Biochemist: An arginine sits in a loop of this site, among helices bearing acidic side chains. It belongs to our target, adenosylcobinamide kinase from Eubacteriales.

The target sequence is: MKLIIGGSYQGKKEAAGRLFGLCASDFTDGRTCAYDEIFTCRAIADFHEFIRRFMQEPEQMDASGVNAEPRQPENPEVDAEPDAPAYSRLNRLPQELAEKNPQICIVSNEIGYGVVPVDAQERAWRELTGRICCRIAADSDTVVRVAAGIPVVIKGNV

The starting minibinder, 63 residues long, is: QTPIENDIKRIRNLIEGTIRKLREAMEEEDEEEKERKIIRTIRSFIRSFKKIMKWIKRDLANQ

Predicted complex (target, then binder):
């Protein structure tokens, strides 16, 4: 796998495209795509939003990416934990990606800088995204941070 | 492995996911919703298949 990270508006998608020979249309949109599209795409953008969407939805997702109603936490403080049973599918995602789509290019914002959110779901999203990205980075052959449009190779080669 | 081998793996994943979704759609009791799910699943398959075919052609051209 290839993981590209950085802050908002740092040109991560554009840098990934230049580094790995991907045009703009090769990027699946993590904000809108179906869950199963991550196993068939060459690249995904906004992976942190993909995680946000599917931590709120049932495990059985429609492939079309139709707006499913988010699952409301039964107990917000318990269900907000990143290892809660409701997130078991997403916690297995790094292993599934390594097996099913091992050459995927994943573009994500680095989440977890700044003030800790008051909202329990926002805290769970921050922690879950960070843990999933760490797992992906461990299984990736290439990890790049993009700052101000400049790629910095953290792991592997480009 | 090779870019083509990865694209074949993506086609397999697409086919398996599509079959599962069609099976789930056939369990829908509301006939209008069933039809809507089937059509949506087929359109999604066609869109994804076209993308993977583009990648295969690009990979072959680069080899």
């Amino acid at each position: 796998m290839k993981l590209i990270i950085g802050g908002s508006y740092q040109g991560k998608k554009e840098a990934a495209g230049r580094l790995f020979g991907l045009c703009a249309s090769d990027f699946t949109d993590g904000r809108t795509c179906a869950y199963d599209e991550i196993f068939t795409c060459r690249a995904i953008a906004d992976f942190h939003e993909f995680i946000r969407r599917f931590m709120q939805e049932p495990e059985q997702m429609d492939a079309s990416g139709v707006n499913a109603e988010p699952r409301q936490p039964e107990n917000p403080e318990v269900d907000a934990e990143p290892d809660a049973p409701a997130y078991s599918r997403l916690n297995r995602l790094p292993q599934e990606l390594a097996e099913k789509n091992p050459q995927i290019c994943i573009v994500s914002n680095e989440i977890g800088y700044g003030v800790v959110p008051v909202d329990a779901q926002e805290r769970a999203w921050r922690e879950l995204t960070g843990r999933i990205c760490c797992r992906i980075a461990a299984d990736s052959d290439t990890v790049v941070r993009v700052a101000a449009g400049i790629p910095v190779v953290i792991k592997g080669n480009v | 492995q090779t870019p083509i081998e990865n694209d074949i793996k993506r086609i397999r994943n697409l086919i398996e996911g599509t079959i599962r979704k069609l099976r789930e759609a056939m369990e829908e009791e509301d006939e209008e919703e069933k039809e809507r799910k089937i059509i949506r699943t087929i359109r999604s398959f066609i869109r994804s298949f076209k993308k993977i075919m583009k990648w295969i052609k690009r990979d072959l051209a680069n080899q």

How do they meet?

Structural biologist: Two binder helices lie against that arginine, Arg42, and its surroundings. All structures and binding effects here are computed predictions, and experiments might show something different.

Biochemist: What does Ser48Arg do in the binder's second helix?

Structural biologist: The serine has no stable contact with the target. With arginine, predicted binding is improved, and this variant becomes the incumbent, the design that later replacements build on. Arg48 forms a salt bridge with target Asp36, hydrogen-bonds to its backbone and to Thr40, and rests against Glu37. Reaching this acidic patch apparently outweighs the loss of binder Arg20's bridge to Asp36.

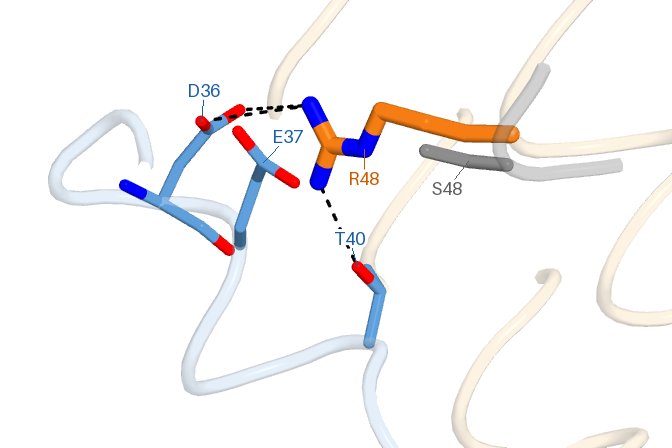
Ser48Arg beside target Asp36, Glu37 and Thr40, with the old side chain gray, the new one orange and target residues blue. Each close-up shows one of several predicted models, with close polar atoms joined by dashes; only those that persist from model to model count as bonds in the text.

Biochemist: What about Arg10Phe with Ser44Thr?

Structural biologist: Arg10, in the first helix, lies against target Thr40, Cys41 and Arg42, hydrogen-bonding to Asn101 and the Cys41 backbone. Ser44 has no steady partner. Predicted binding is greatly reduced, and no reliable pose emerges. A rigid ring may fit poorly there, but the two replacements aren't separated.

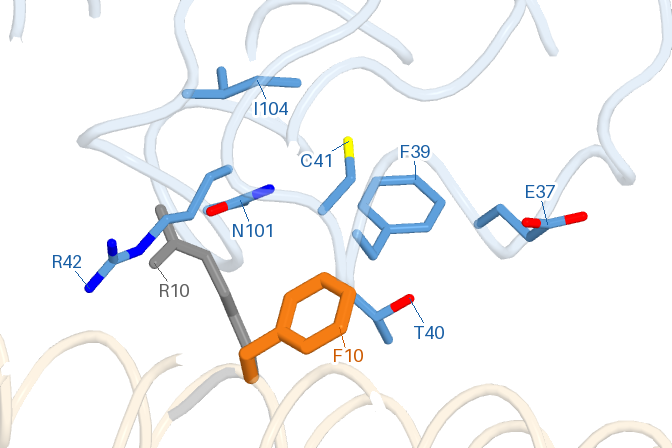
Arg10Phe overlaid on the incumbent's pose, near target Thr40, Cys41, Arg42 and Asn101.

Biochemist: And Asp7Leu, in the first helix?

Structural biologist: Asp7 makes a salt bridge with target Arg42 in the incumbent. Leucine leaves predicted binding sharply reduced. The binder cannot be placed with confidence, plausibly because a hydrocarbon side chain cannot balance the arginine's charge.

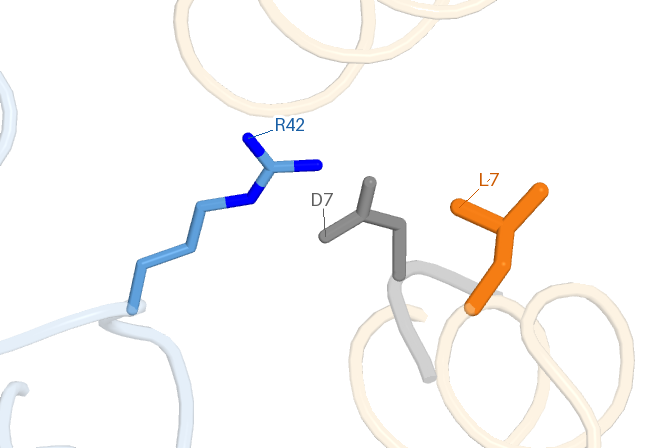
Asp7Leu superimposed on the incumbent's pose, beside target Arg42.

Biochemist: How does Trp55Phe with Lys57Leu fare?

Structural biologist: Both are in the second helix. Trp55 hydrogen-bonds to target Asp26 and covers Cys41 and Arg42, while Lys57 makes no lasting contact. Predicted binding is much reduced. Phe55 touches Asp26 and Arg42 but loses the hydrogen bond and the Cys41 contact. That is the likely cause, though Leu57, still without a partner, could contribute.

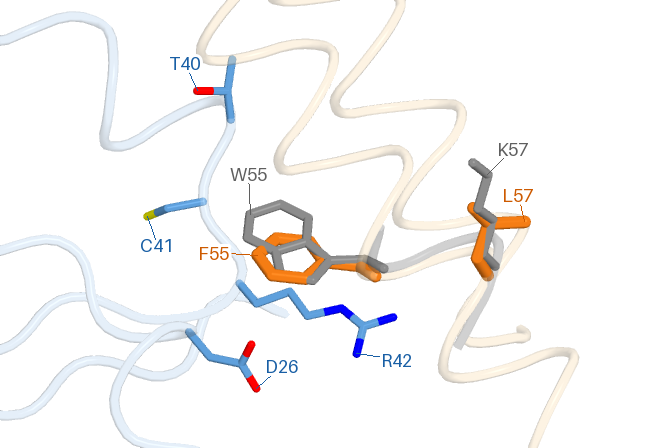
Trp55Phe and Lys57Leu, with target Asp26, Thr40, Cys41 and Arg42.

Biochemist: And Trp55Ile by itself?

Structural biologist: This removes the same ring from target Asp26, Cys41 and Arg42. Predicted binding is again greatly reduced, with no dependable pose. A short, branched side chain probably replaces neither the indole's broad face nor its hydrogen-bond donor.

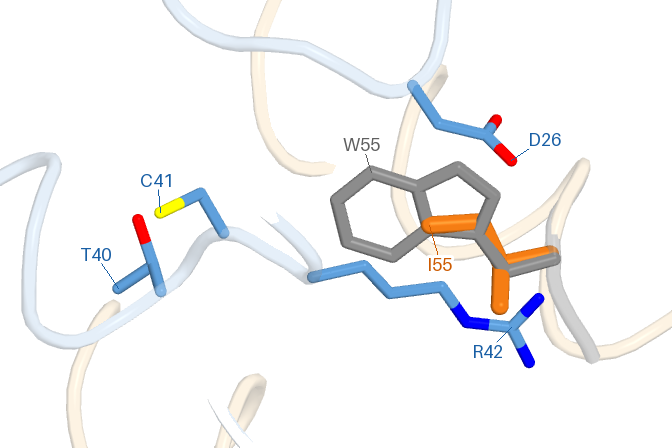
Trp55Ile laid onto the incumbent's pose, near target Asp26, Cys41 and Arg42.

Biochemist: What happens with Arg10Lys?

Structural biologist: Arg10 spans target Thr40 to Arg42 and reaches Asn101. The replacement leaves predicted binding strongly reduced. Lysine keeps the packing and the Asn101 hydrogen bond, but the bond to the Cys41 backbone disappears and the binder shifts. Positive charge alone seems insufficient, and may be a liability beside Arg42.

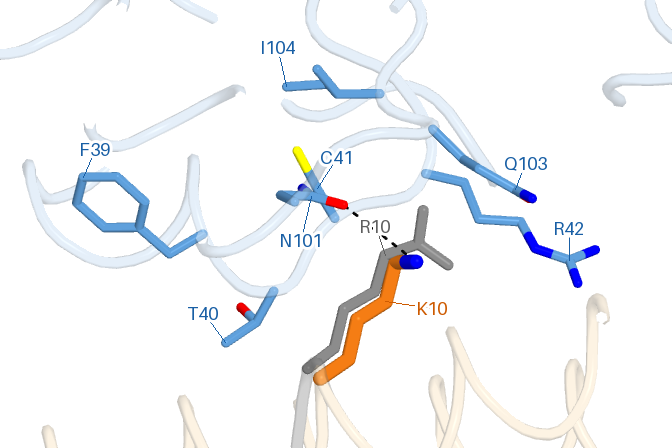
Arg10Lys among target Thr40, Cys41, Arg42 and Asn101.

Biochemist: What of Lys9Tyr with Trp55Tyr?

Structural biologist: Lys9, in the first helix, hydrogen-bonds to the backbone of target Glu99 and leans on Lys100; Trp55 meets Asp26, Cys41 and Arg42. Predicted binding is reduced by a wide margin. Tyr9 touches target Pro102 instead, and Tyr55 lies on Arg42 and bonds to its backbone, leaving Asp26 and Cys41. Losing tryptophan could explain it, although Tyr9 isn't tested alone.

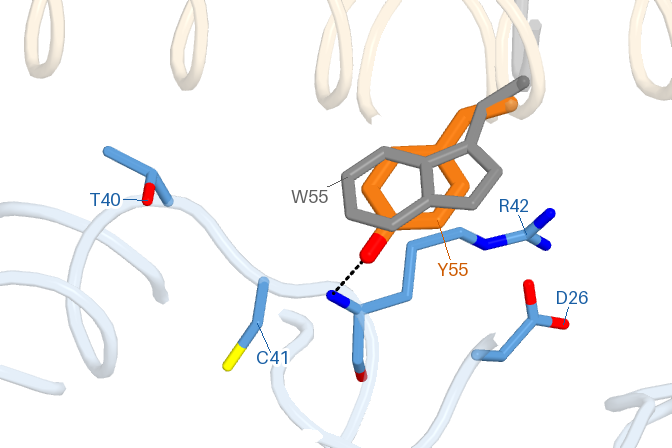
Trp55Tyr with target Asp26, Thr40, Cys41 and Arg42.

Biochemist: And Lys9Gln with Ile11Leu?

Structural biologist: Lys9 contacts target Glu99 and Lys100, whereas nearby Ile11 has no regular partner. Predicted binding is improved, making this the incumbent. Gln9 hydrogen-bonds to the backbones of both target residues and still rests on Lys100. A neutral amide may suit that helix end, but Leu11, though not in steady contact, could also help.

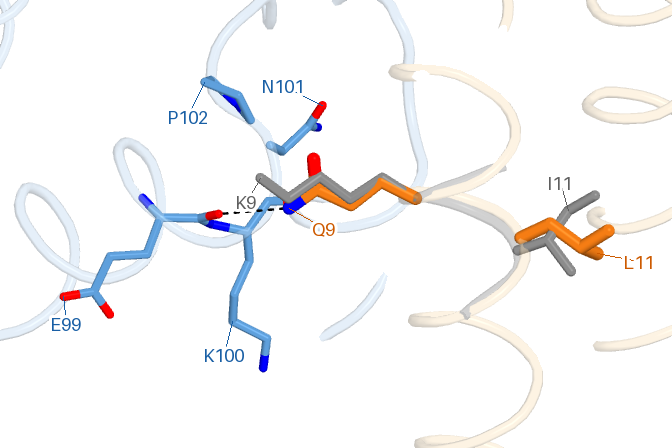
Lys9Gln and Ile11Leu, with target Glu99, Lys100, Asn101 and Pro102.

Biochemist: What does Lys54Arg do?

Structural biologist: Lys54, in the second helix, has no persistent target contact. Predicted binding is essentially unchanged, so the incumbent stays. The arginine only grazes target Ser25, probably too lightly to matter.

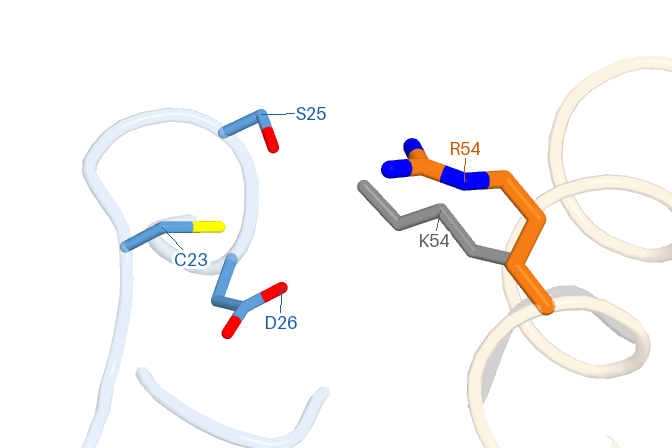
Lys54Arg near target Cys23, Ser25 and Asp26.

Biochemist: How about Arg10Phe with Arg58Trp?

Structural biologist: Arg10 holds target Thr40 to Arg42 and Asn101. Arg58, in the second helix, pairs with target Asp26 but sits near the like-charged Arg42. Here predicted binding is severely reduced, and the pose is too uncertain to read contacts from. Phe10 is the suspect, being common to two such variants, though it never appears alone.

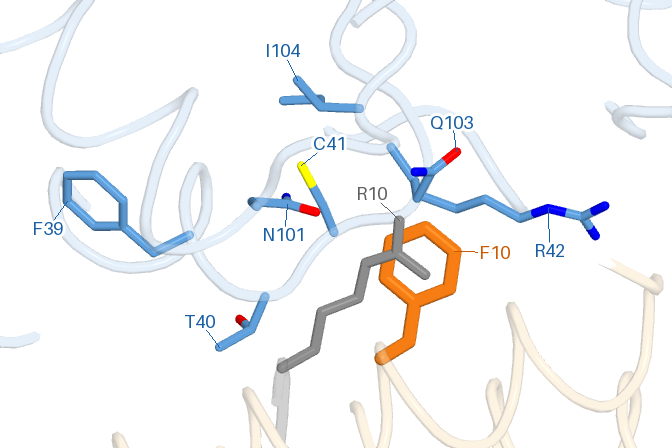
Arg10Phe with target Thr40, Cys41, Arg42 and Asn101.

Biochemist: What comes of Asn6Ala with Gly17Ile?

Structural biologist: Both lie in the first helix, where Asn6 touches target Gln103 and Gly17 has no steady contact. The pair gives improved predicted binding and is carried forward. Ala6 still meets Gln103, now joined by binder Gln1, and Ile17 settles against target Asp36. Added packing may help, and both new residues favor a helix more than the old ones, but the credit can't be divided.

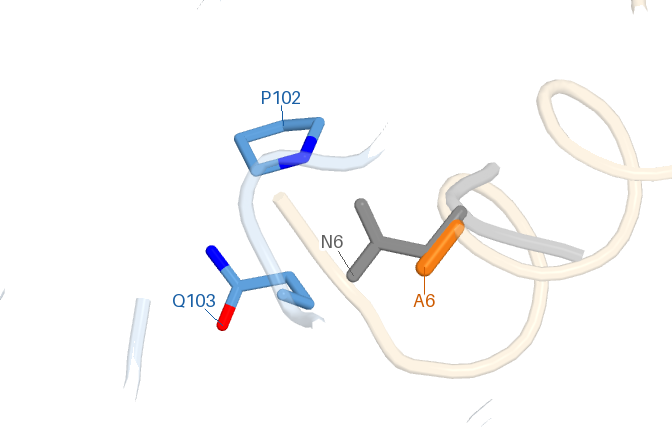
Asn6Ala beside target Pro102 and Gln103.

Biochemist: And Gln9Met with Arg58Lys?

Structural biologist: Gln9 bonds to the backbones of target Glu99 and Lys100, and Arg58 bridges to Asp26. Predicted binding stays about level, and the incumbent stands. Met9 lies against target Lys100 and Pro102, while Lys58 finds no stable partner. Packing may substitute for the lost hydrogen bonds.

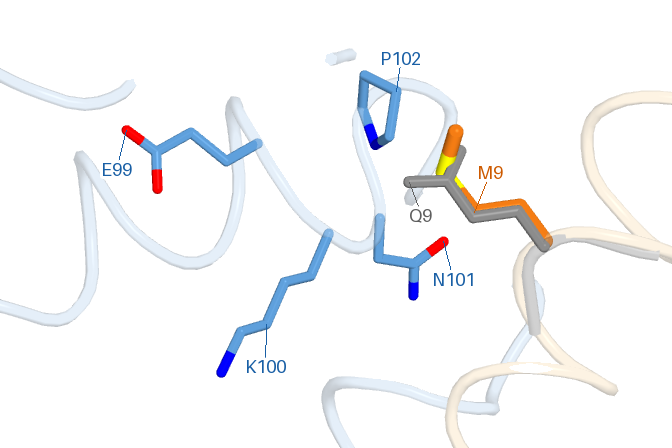
Gln9Met near target Glu99, Lys100 and Pro102.

Biochemist: What about Gln9Leu with Arg58Asn?

Structural biologist: The same backbone bonds and Asp26 bridge are involved. Again predicted binding is about unchanged, and neither replacement is kept. Leu9 contacts target Lys100 and Pro102, and Asn58 is disengaged. Perhaps Arg58's attraction to Asp26 is offset by repulsion from Arg42, making it cheap to lose.

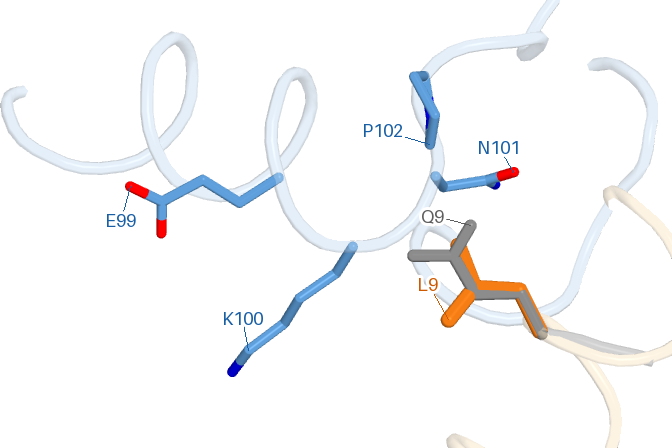
Gln9Leu near target Glu99, Lys100 and Pro102.

Biochemist: How does Arg48Lys with Arg58Asp compare?

Structural biologist: Arg48 engages target Asp36, Glu37 and Thr40, and Arg58 pairs with Asp26. The incumbent remains, as predicted binding is much the same. Lys48 forms a salt bridge with Glu37, Asp58 has no lasting contact, and binder Arg20 regains its bridge to Asp36, which may compensate.

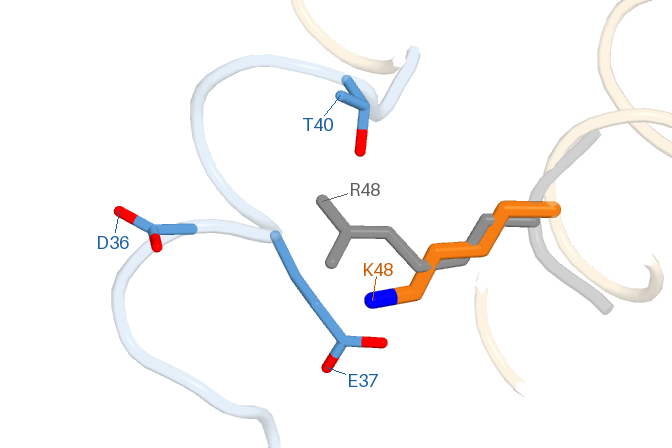
Arg48Lys with target Asp36, Glu37 and Thr40.

Biochemist: And Ile4Leu with Arg48Leu?

Structural biologist: Ile4, early in the first helix, has no steady partner; Arg48 has its network with target Asp36, Glu37 and Thr40. Predicted binding hardly moves, and the variant is set aside. Leu4 stays unengaged, Leu48 rests on Glu37, and binder Arg20 again returns to Asp36. That aspartate can apparently be served from either helix.

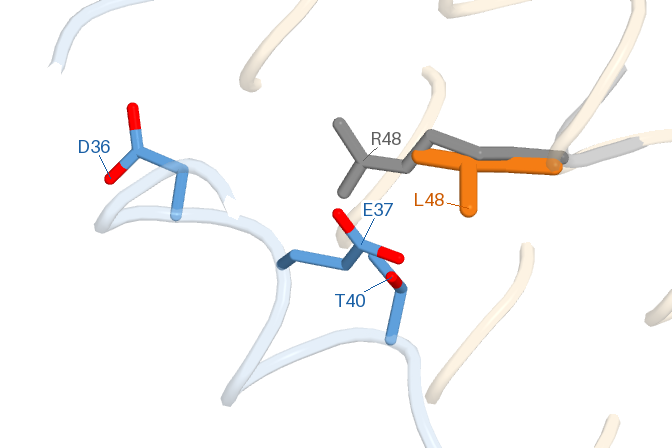
Arg48Leu with target Asp36, Glu37 and Thr40.

Biochemist: What do Thr2Ser and Arg23Glu do together?

Structural biologist: Neither Thr2, in the binder's opening loop, nor Arg23, in its first helix, consistently touches the target. Predicted binding is effectively unchanged, as is the incumbent. The new residues make no steady contacts either, which probably explains it.

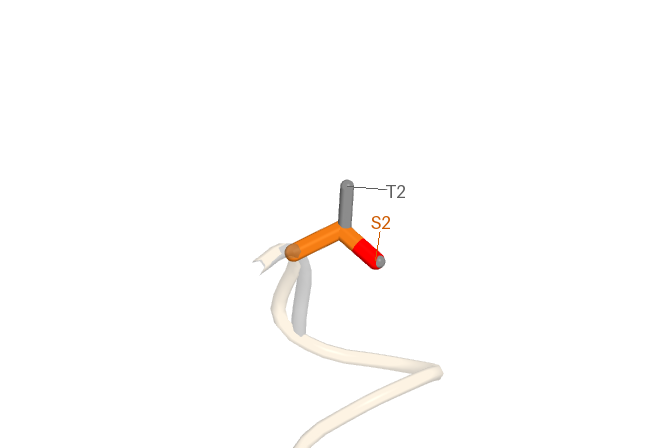
Thr2Ser, with no target residue close enough to be drawn.

Biochemist: And Arg10Leu?

Structural biologist: Arg10 lies along target Thr40, Cys41 and Arg42, with hydrogen bonds to Asn101 and the Cys41 backbone. With leucine, predicted binding is roughly unchanged, so arginine stays. Leu10 nestles against Thr40, Cys41 and Asn101. Binder Lys54 gains bonds to target Ser25 and Asp26, and binder Trp55 presses on Asp26, while binder Gln1 leaves Gln103. Arg10's hydrogen bonds thus look dispensable, perhaps because leucine preserves packing, removes the repulsion from Arg42 and allows compensating contacts.

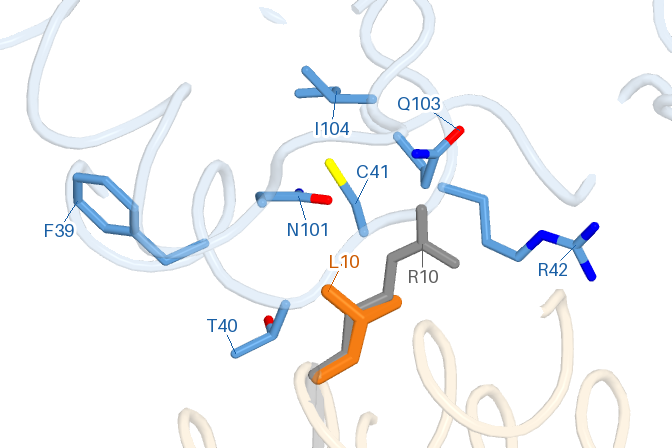
Arg10Leu among target Thr40, Cys41, Arg42 and Asn101.

Biochemist: Which design ranks best overall?

Structural biologist: The one carrying Asn6Ala, Lys9Gln, Ile11Leu, Gly17Ile and Ser48Arg. Its predicted binding is greatly improved over the start, and its interface is modelled with confidence.

Its sequence is: QTPIEADIQRLRNLIEITIRKLREAMEEEDEEEKERKIIRTIRSFIRRFKKIMKWIKRDLANQ

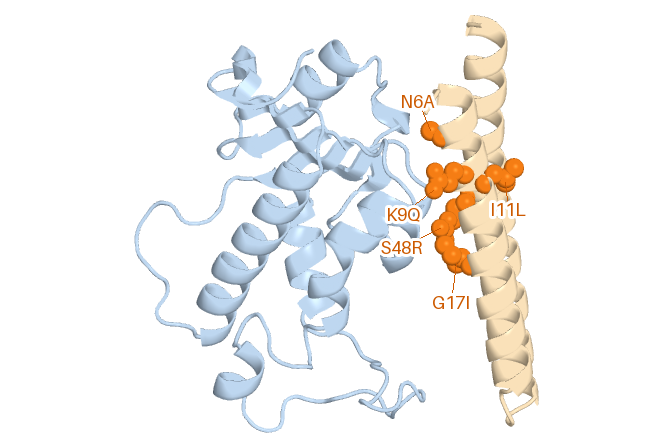
The final complex, with the target pale blue, the binder pale orange and side chains that differ from the start as orange spheres.

Biochemist: So what does this target want from a binder?

Structural biologist: Around target Arg42, the predictions favor an aspartate at binder position 7 to pair with the charge, and a tryptophan at 55 to cover Cys41 and Arg42 while bonding to Asp26. Position 10 takes arginine or leucine against Thr40 and Cys41. Binder Asn13, Lys21 and Asp59 also make polar contacts, but no variant tests them.

At target Asp36 and Glu37, arginine is favored over serine at binder position 48, with lysine or leucine tolerated in variants where Arg20 takes over Asp36. Alanine at 6 with isoleucine at 17 is favored as a pair, as is glutamine at 9 with leucine at 11. Position 9 also appears to accept methionine or leucine, and 58 several polar residues.

The predictions argue against leucine at 7, lysine at 10 and isoleucine at 55. Less certainly, since they come only in paired replacements, phenylalanine at 10 and smaller aromatic rings at 55 are also best avoided.